# Nanobody mutations against a putative quinol monooxygenase

The target was a putative quinol monooxygenase from Pseudomonadota.

Target sequence: MKNFAVVATIKIELGDRAEYVSALQAHALRCSETEPGTLEFRILVPQDDPNTVMLYELYSSAEAFQAHLEGASIAQMRAETSRFKTNLSGIICEQAN

Starting nanobody: QVQLQESGGGLVQAGGSLRLSCAASGTEQSISEIGWYRQAPGKERELVASINKKGRIYYADSVKGRFTISRDNAKNTVYLQMNSLKPEDTAVYYCAVEYLYNKGRILLEEYWGQGTQVTVSS

Predicted complex (target, then binder):
Amino acid sequence: MKNFAVVATIKIELGDRAEYVSALQAHALRCSETEPGTLEFRILVPQDDPNTVMLYELYSSAEAFQAHLEGASIAQMRAETSRFKTNLSGIICEQAN
Amino acid sequence: QVQLQESGGGLVQAGGSLRLSCAASGTEQSISEIGWYRQAPGKERELVASINKKGRIYYADSVKGRFTISRDNAKNTVYLQMNSLKPEDTAVYYCAVEYLYNKGRILLEEYWGQGTQVTVSS
């Protein structure tokens, strides 16, 4: 079985992270309730880098990832967080275990 | 490298119209989502309108009914038609795009243009 994983890094301005993480937590909950192809969405907060949030995301397929990108929850997340200056990059991985 | 070029800003009287364009170059991949944002002096940046690859559209309440977003996937270009402009629409308008890149590493990156000034006089 090949699950589709994303490891993402979000750069954010100093002082904004706590509020941004709260929006991410709400987004993750909505995904767990409405997106059966979004299997995991973990939010990681680096201990020594206050300008960074990292994500581990797991999808049942590339199509499930695309559905997440085009879904209602991420659209809501983008609108709620539009005031934050962020830069997101991610790497798509295969889950090896 | 992805490059974004906004155009179509300028000075217009209240009630007038402008059409903003955002052209993306430097990539062969289709744009997964593009949004228009604006920031007025002393105010927070806000999302004005966005459109995704399947055509799902968002508008901020302050512009709904007056602004129309559209995209031409063949030209990698997104437009914002701005009608019935008001002085409170005065801002720098930015486009932002997201790409999926596939060369052994896939990047999900947001890219921003330099902005185009829209000024609406009363």
């Amino acid at each position: 079985m090949k699950n589709f994983a994303v490891v993402a890094t979000i750069k954010i301005e100093l002082g904004d992270r706590a509020e941004y993480v709260s929006a991410l937590q709400a987004h993750a909950l909505r995904c767990s309730e409405t997106e059966p192809g979004t299997l995991e969405f973990r939010i990681l907060v680096p201990q020594d880098d206050p300008n960074t949030v990292m994500l581990y995301e797991l999808y049942s397929s590339a199509e499930a990832f695309q559905a997440h990108l085009e879904g209602a929850s991420i659209a809501q997340m983008r609108a709620e967080t539009s005031r934050f200056k962020t830069n997101l990059s991610g790497i798509i991985c295969e889950q090896a275990n | 490298q992805v490059q974004l070029q906004e155009s179509g800003g300028g000075l217009v009287q209240a009630g007038g119209s402008l059409r903003l364009s955002c052209a993306a170059s430097g990539t062969e991949q289709s744009i997964s989502e593009i949004g228009w944002y604006r920031q007025a002096p002393g105010k927070e940046r806000e999302l004005v309108a966005s459109i995704n690859k399947k055509g799902r559209i968002y508008y901020a309440d302050s512009v709904k009914g007056r602004f129309t977003i559209s995209r031409d996937n063949a030209k990698n270009t997104v437009y914002l038609q701005m009608n019935s402009l008001k002085p409170e629409d005065t801002a720098v308008y930015y486009c932002a795009v997201e790409y999926l890149y596939n060369k052994g590493r896939i990047l999900l990156e947001e890219y921003w243009g330099q902005g185009t000034q829209v000024t609406v006089s009363s």

The target site comprised helical residues between Phe65 and Ala79, loop residues Gly71 and Ser82 to Lys85, and strand residues Val6 and Thr86 to Ile92. Numbering is sequential along each chain, with no antibody scheme.

All structures and mutational effects were computed, not measured. Each round mutated the working design, the best nanobody so far, and was compared with it.

## 1. K54Y and Y58F

The CDR2 mutations K54Y and Y58F reduced predicted binding. They replaced a lysine with an aromatic residue and removed a tyrosine hydroxyl. Neither this variant nor the starting design docked reliably, so contacts could not explain the decline.

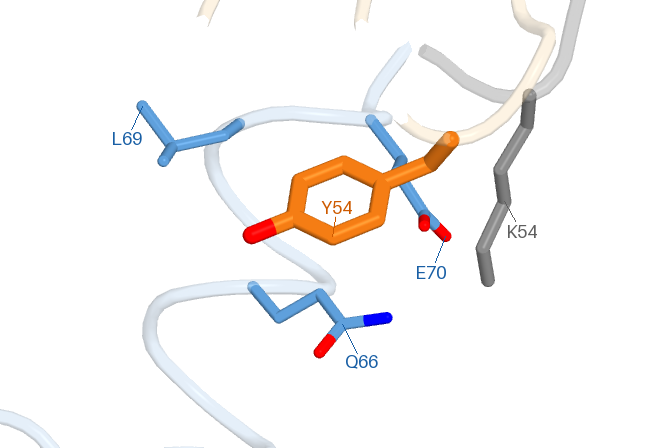
K54Y near target Gln66, Leu69 and Glu70, with the old side chain gray, the new one orange and target residues blue. Each close-up shows one of several predicted models, with close polar atoms joined by dashes; the description keeps to bonds found in a majority of the models.

## 2. K53Y and K54H

With K53Y and K54H, predicted binding was essentially unchanged. Aromatic rings replaced neighbouring CDR2 lysines, but the binding mode remained uncertain.

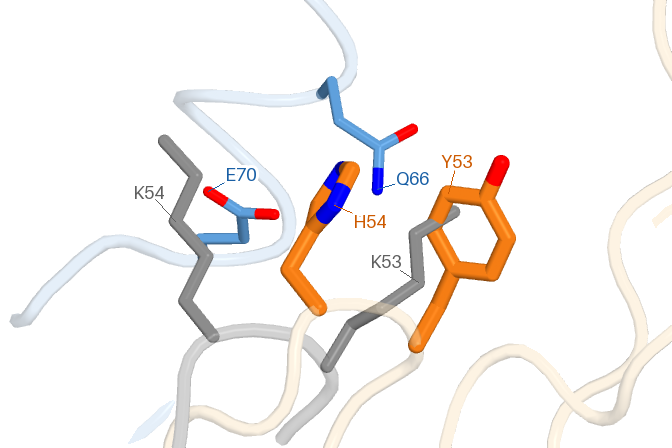
K53Y and K54H beside target Gln66 and Glu70.

## 3. R56L and L108F

R56L in CDR2 and L108F in CDR3 were together predicted to be neutral. A lost charge and added hydrophobic surface left the nanobody without a dependable placement.

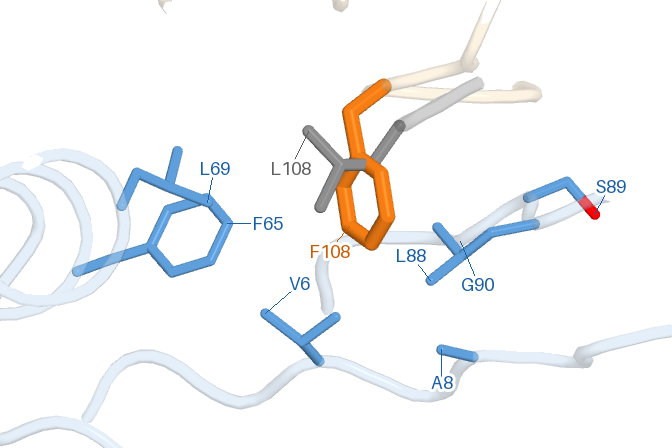
L108F among target residues including Val6, Phe65, Leu88 and Gly90.

## 4. R56T and L107V

Combining R56T with the CDR3 mutation L107V had little predicted effect. Both introduced shorter, β-branched side chains, and the complex stayed poorly defined.

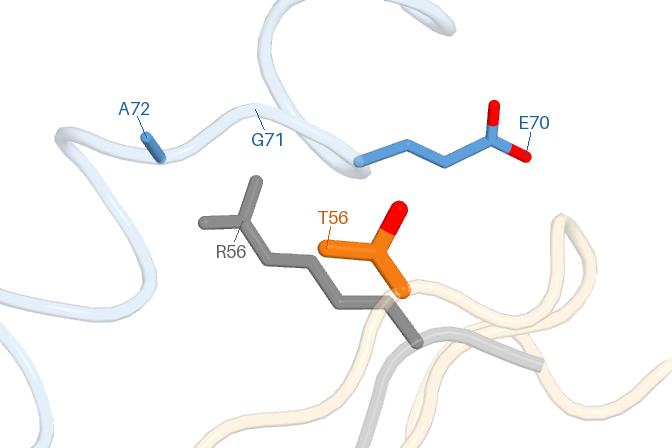
R56T near target Glu70, Gly71 and Ala72.

## 5. N52T and K54G

Predicted affinity increased greatly with N52T and K54G in CDR2, and both were carried forward. A defined pose emerged in which binder Thr52 packed against and hydrogen-bonded to target Glu70, while the Gly54 backbone bonded to the same residue.

The threonine hydroxyl and flexible glycine may have let the loop fit around this acidic residue, although neither mutation was tested alone.

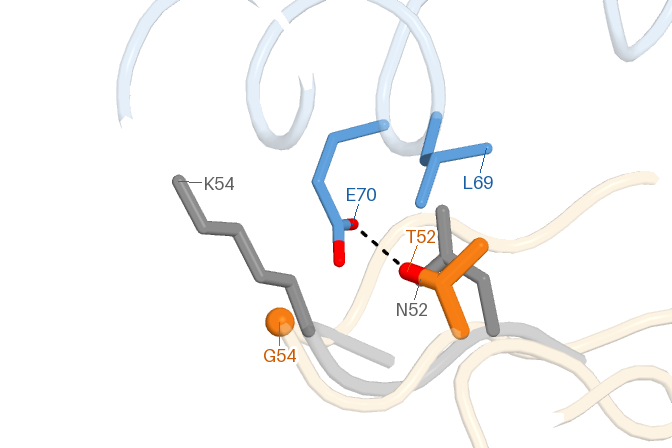
N52T and K54G beside target Leu69 and Glu70.

## 6. R56V and L108Q

R56V with L108Q was predicted to be strongly deleterious. Binder Arg56 had hydrogen-bonded to the target backbone at Leu69, Glu70 and Gly71 and packed against Glu70 and Ala75. Binder Leu108 had rested on target Leu88 and Gly90, pairing with the Gly90 backbone.

The variant could not be placed reliably. Valine lacks arginine's reach and side-chain donors, and glutamine is ill suited to a nonpolar patch, so either could have contributed.

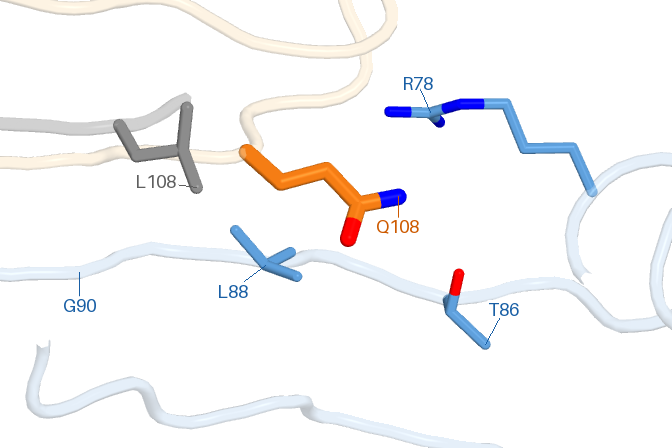
L108Q near target Thr86, Leu88 and Gly90, with the variant superimposed on the earlier pose.

## 7. S32D and R56Y

S32D in CDR1, paired with R56Y, sharply reduced predicted binding. Binder Ser32 had only grazed target Leu69 and Glu70, but the variant no longer docked convincingly. An aspartate there might repel Glu70, while tyrosine could not reproduce the hydrogen-bond network of binder Arg56.

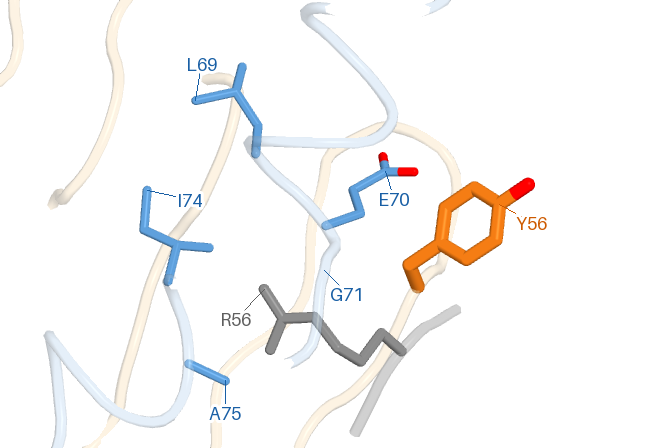
R56Y near target Leu69, Glu70, Gly71 and Ala75.

## 8. L108I and E110D

The predicted effect of L108I and E110D in CDR3 was positive, and both entered the working design. Binder Ile108 retained leucine's contacts with target Leu88 and Gly90, including the backbone pairing, and also packed against Val6, Phe65 and Ile92.

Binder Glu110 had formed a salt bridge with target Arg78 and touched Leu88. The shorter Asp110 gave up that bridge, packed against Asn87 and Leu88, and hydrogen-bonded to the Leu88 backbone through both main chain and side chain. Together, the mutations appeared to seat CDR3 more closely along the target strand.

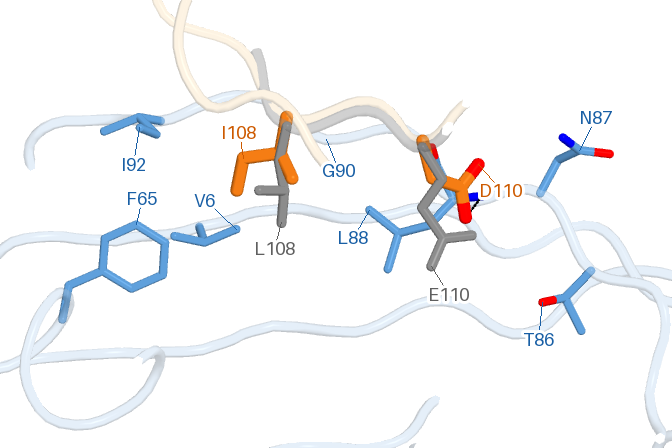
L108I and E110D with target residues including Val6, Phe65, Leu88, Gly90 and Ile92.

## 9. K53R and E98L

Predicted affinity decreased with K53R and the CDR3 mutation E98L. Binder position 53 stayed marginal to target Glu70. Leu98 replaced the glutamate's salt bridge to target Arg78 with packing and a backbone hydrogen bond.

The pose shifted, adding CDR3 contacts with target Leu69 and Ile92 but breaking framework bonds to Ser82 and Arg83. These gains apparently did not offset the losses.

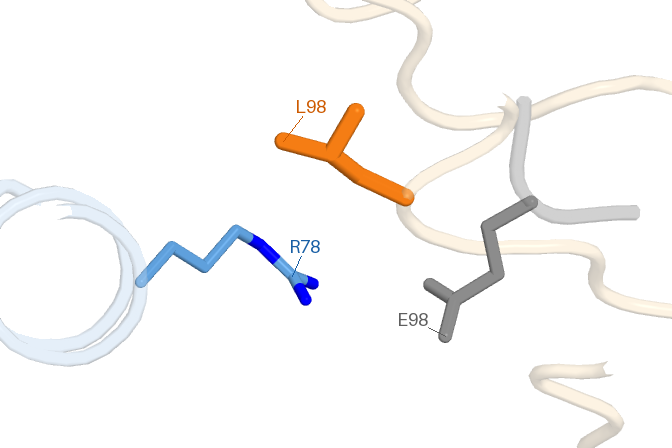
E98L beside target Arg78, with the old binder superimposed on the new pose.

## 10. E33I and K53R

E33I in CDR1 with K53R had a strongly negative predicted effect. Binder Ile33 still packed against target Arg78 but could not form the glutamate's salt bridge. Position 53 remained peripheral, and binder Arg56 lost its contacts with target Leu69, Gly71 and Ala75.

As in round 9, the result suggested that Arg78 favors acidic partners, although K53R accompanied both tests.

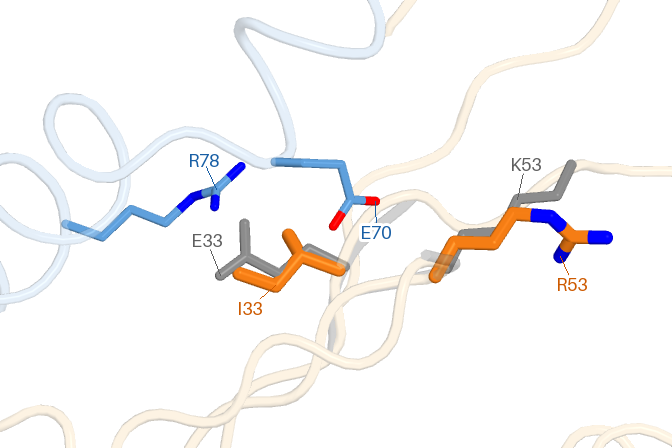
E33I and K53R with target Arg78 and Glu70.

## 11. T52N and R56N

T52N and R56N lowered predicted affinity substantially. Binder Asn52 still packed against target Glu70 but bonded to the Glu70 and Gly71 backbone instead of making threonine's side-chain bond. Of arginine's contacts, the shorter Asn56 kept only a bond to the Glu70 backbone.

Framework links to target Ser82 and Arg83 also broke, suggesting a disturbance extending beyond CDR2.

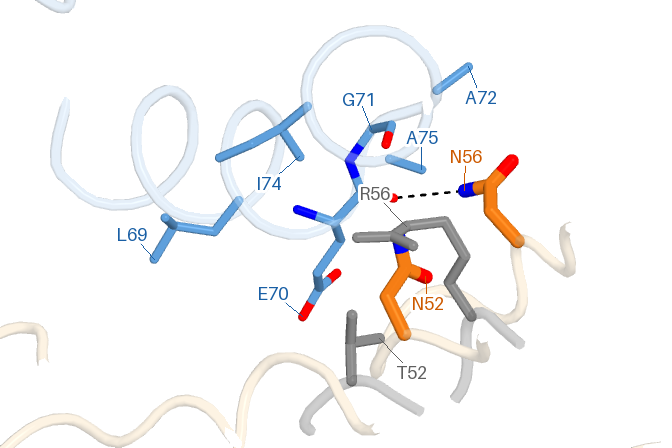
T52N and R56N near target Leu69, Glu70, Gly71 and Ala75.

## 12. E98K and D110P

Predicted binding was greatly reduced by E98K and D110P, and no reliable pose remained. Lysine put a positive charge where binder Glu98 had paired with target Arg78. Proline lacks the backbone NH and carboxylate available to Asp110 for bonding with target Leu88. Either change was a plausible cause.

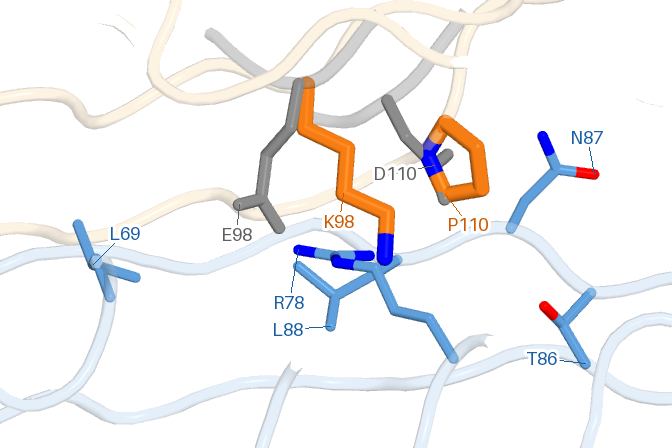
E98K and D110P near target Arg78, Asn87 and Leu88, with the variant superimposed on the earlier pose.

## 13. T52S and D110Q

The pair T52S and D110Q was predicted to be highly deleterious. Binder Ser52 kept the hydrogen bond to target Glu70 but, lacking threonine's methyl group, lost the packing. Gln110 merely brushed target Thr86 in place of aspartate's hold on Asn87 and Leu88.

Binder Ile108 also withdrew from target Val6 and Phe65, consistent with neighbouring CDR3 contacts supporting one another.

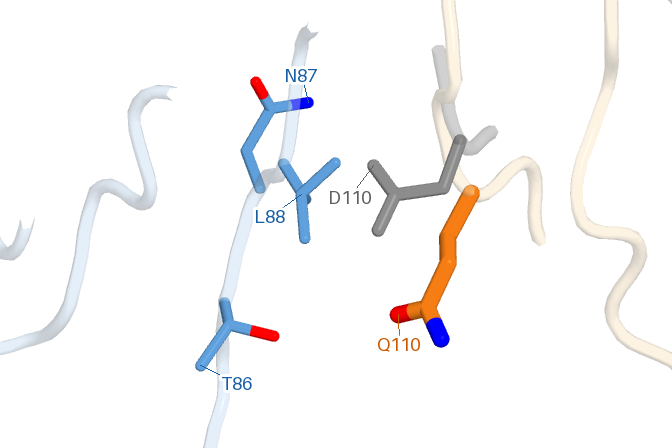
D110Q beside target Thr86, Asn87 and Leu88.

## 14. K53R and R56N

For K53R with R56N, the predicted effect was negative. Binder Arg53 made little contact, and Asn56 offered a hydrogen bond to target Glu70 in place of arginine's broader network. Binder Ile108 again lost target Val6 and Phe65.

The decline was smaller than in round 11, which also contained R56N, hinting that retaining binder Thr52 helped.

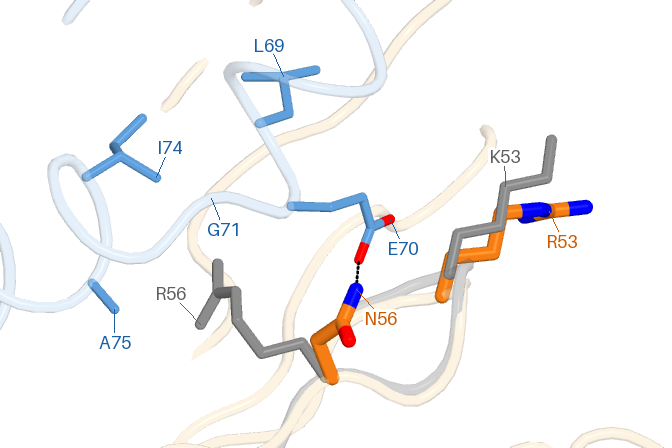
K53R and R56N near target Leu69, Glu70, Gly71 and Ala75.

## 15. L100I and I106G

L100I and I106G in CDR3 left predicted binding about the same, and neither was kept. Binder Leu100 had packed against target Phe65, whereas isoleucine only skimmed Phe65, Leu69 and Ile92. Gly106 traded side-chain packing on target Ile92 for backbone pairing with it.

That bond may have compensated, even though binder Arg56 also lost contact with target Leu69, Gly71 and Ala75.

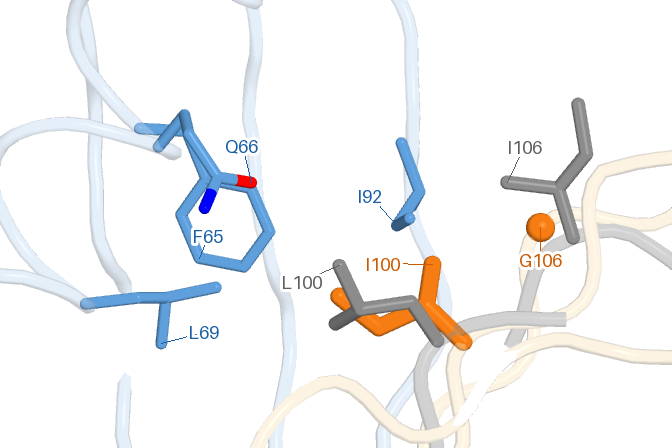
L100I and I106G with target Phe65, Gln66, Leu69 and Ile92.

## 16. R56T and E109D

Predicted affinity fell steeply with R56T and the CDR3 mutation E109D. Binder Thr56 bonded to target Glu70 but lacked arginine's backbone network. Position 109 moved from slight contact with target Leu88 and Ser89 to equally slight contact with Thr86 and Asn87.

In the shifted pose, binder Ile106 reached target Val6 and Phe65, while Ile108 left Val6 and framework bonds to Ser82 and Arg83 broke. The rearrangement apparently fitted less well.

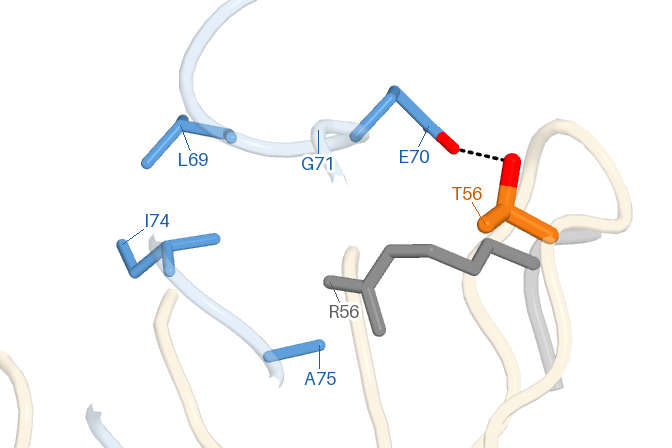
R56T near target Leu69, Glu70, Gly71 and Ala75.

## 17. R56Y and I106G

R56Y with I106G was predicted to be roughly neutral and was not retained. Binder Tyr56 packed against target Ala72 and Ala75 instead of bonding to the backbone. Gly106 gave up packing on target Ile92 and lay loosely beside Gly90 and Ile91.

Binder Thr52 and Gly54 lost their bonds to target Glu70, but Ser32 gained contacts with target Gln66 and Leu69, possibly compensating. Arginine at 56 was thus replaceable in this context, and R56Y alone was unlikely to explain round 7.

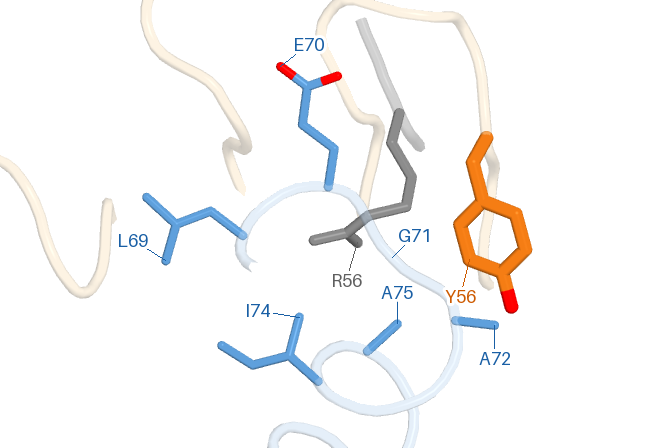
R56Y near target Glu70, Gly71, Ala72 and Ala75.

## The resulting design

The best design came from round 8 and carried N52T, K54G, L108I and E110D. Its predicted binding was far better than that of the starting nanobody, with moderate confidence in the modelled interface.

Final sequence: QVQLQESGGGLVQAGGSLRLSCAASGTEQSISEIGWYRQAPGKERELVASITKGGRIYYADSVKGRFTISRDNAKNTVYLQMNSLKPEDTAVYYCAVEYLYNKGRILIEDYWGQGTQVTVSS

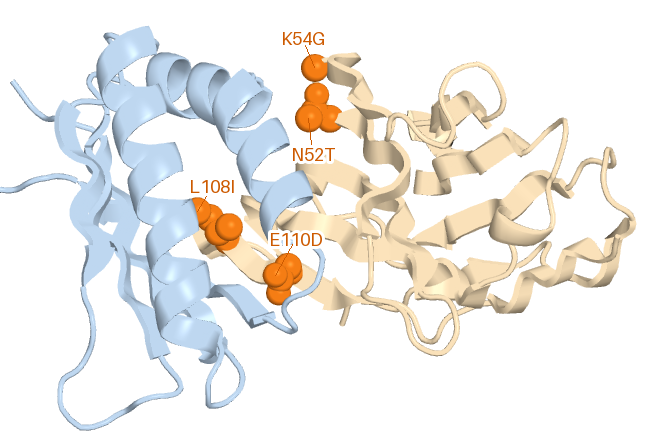
The final complex, with the target pale blue, the binder pale orange and side chains differing from the start as orange spheres.

## What the predictions favored

Because mutations came in pairs, individual preferences remained inferences. Around target Glu70, the predictions favored a small hydroxyl-bearing threonine at binder position 52 and glycine at 54. Arginine at 56 reached the adjoining backbone. Shorter replacements accompanied losses once a pose was established, whereas tyrosine was tolerated in one context.

Along the target strand, the predictions favored hydrophobic isoleucine at 108, against Val6, Phe65, Leu88 and Ile92, and a short aspartate at 110, bonded to Leu88. Target Arg78 was best matched by glutamates at 33 and 98. Binder framework residues Tyr37, Glu44, Arg45 and Leu47, never mutated, engaged the target loop from Ser82 to Phe84.

Positions 100 and 106 appeared more permissive. The predictions argued against removing or reversing the charges facing Arg78, placing glutamine at 108 or 110, introducing proline at 110, or adding aspartate at 32 near target Glu70.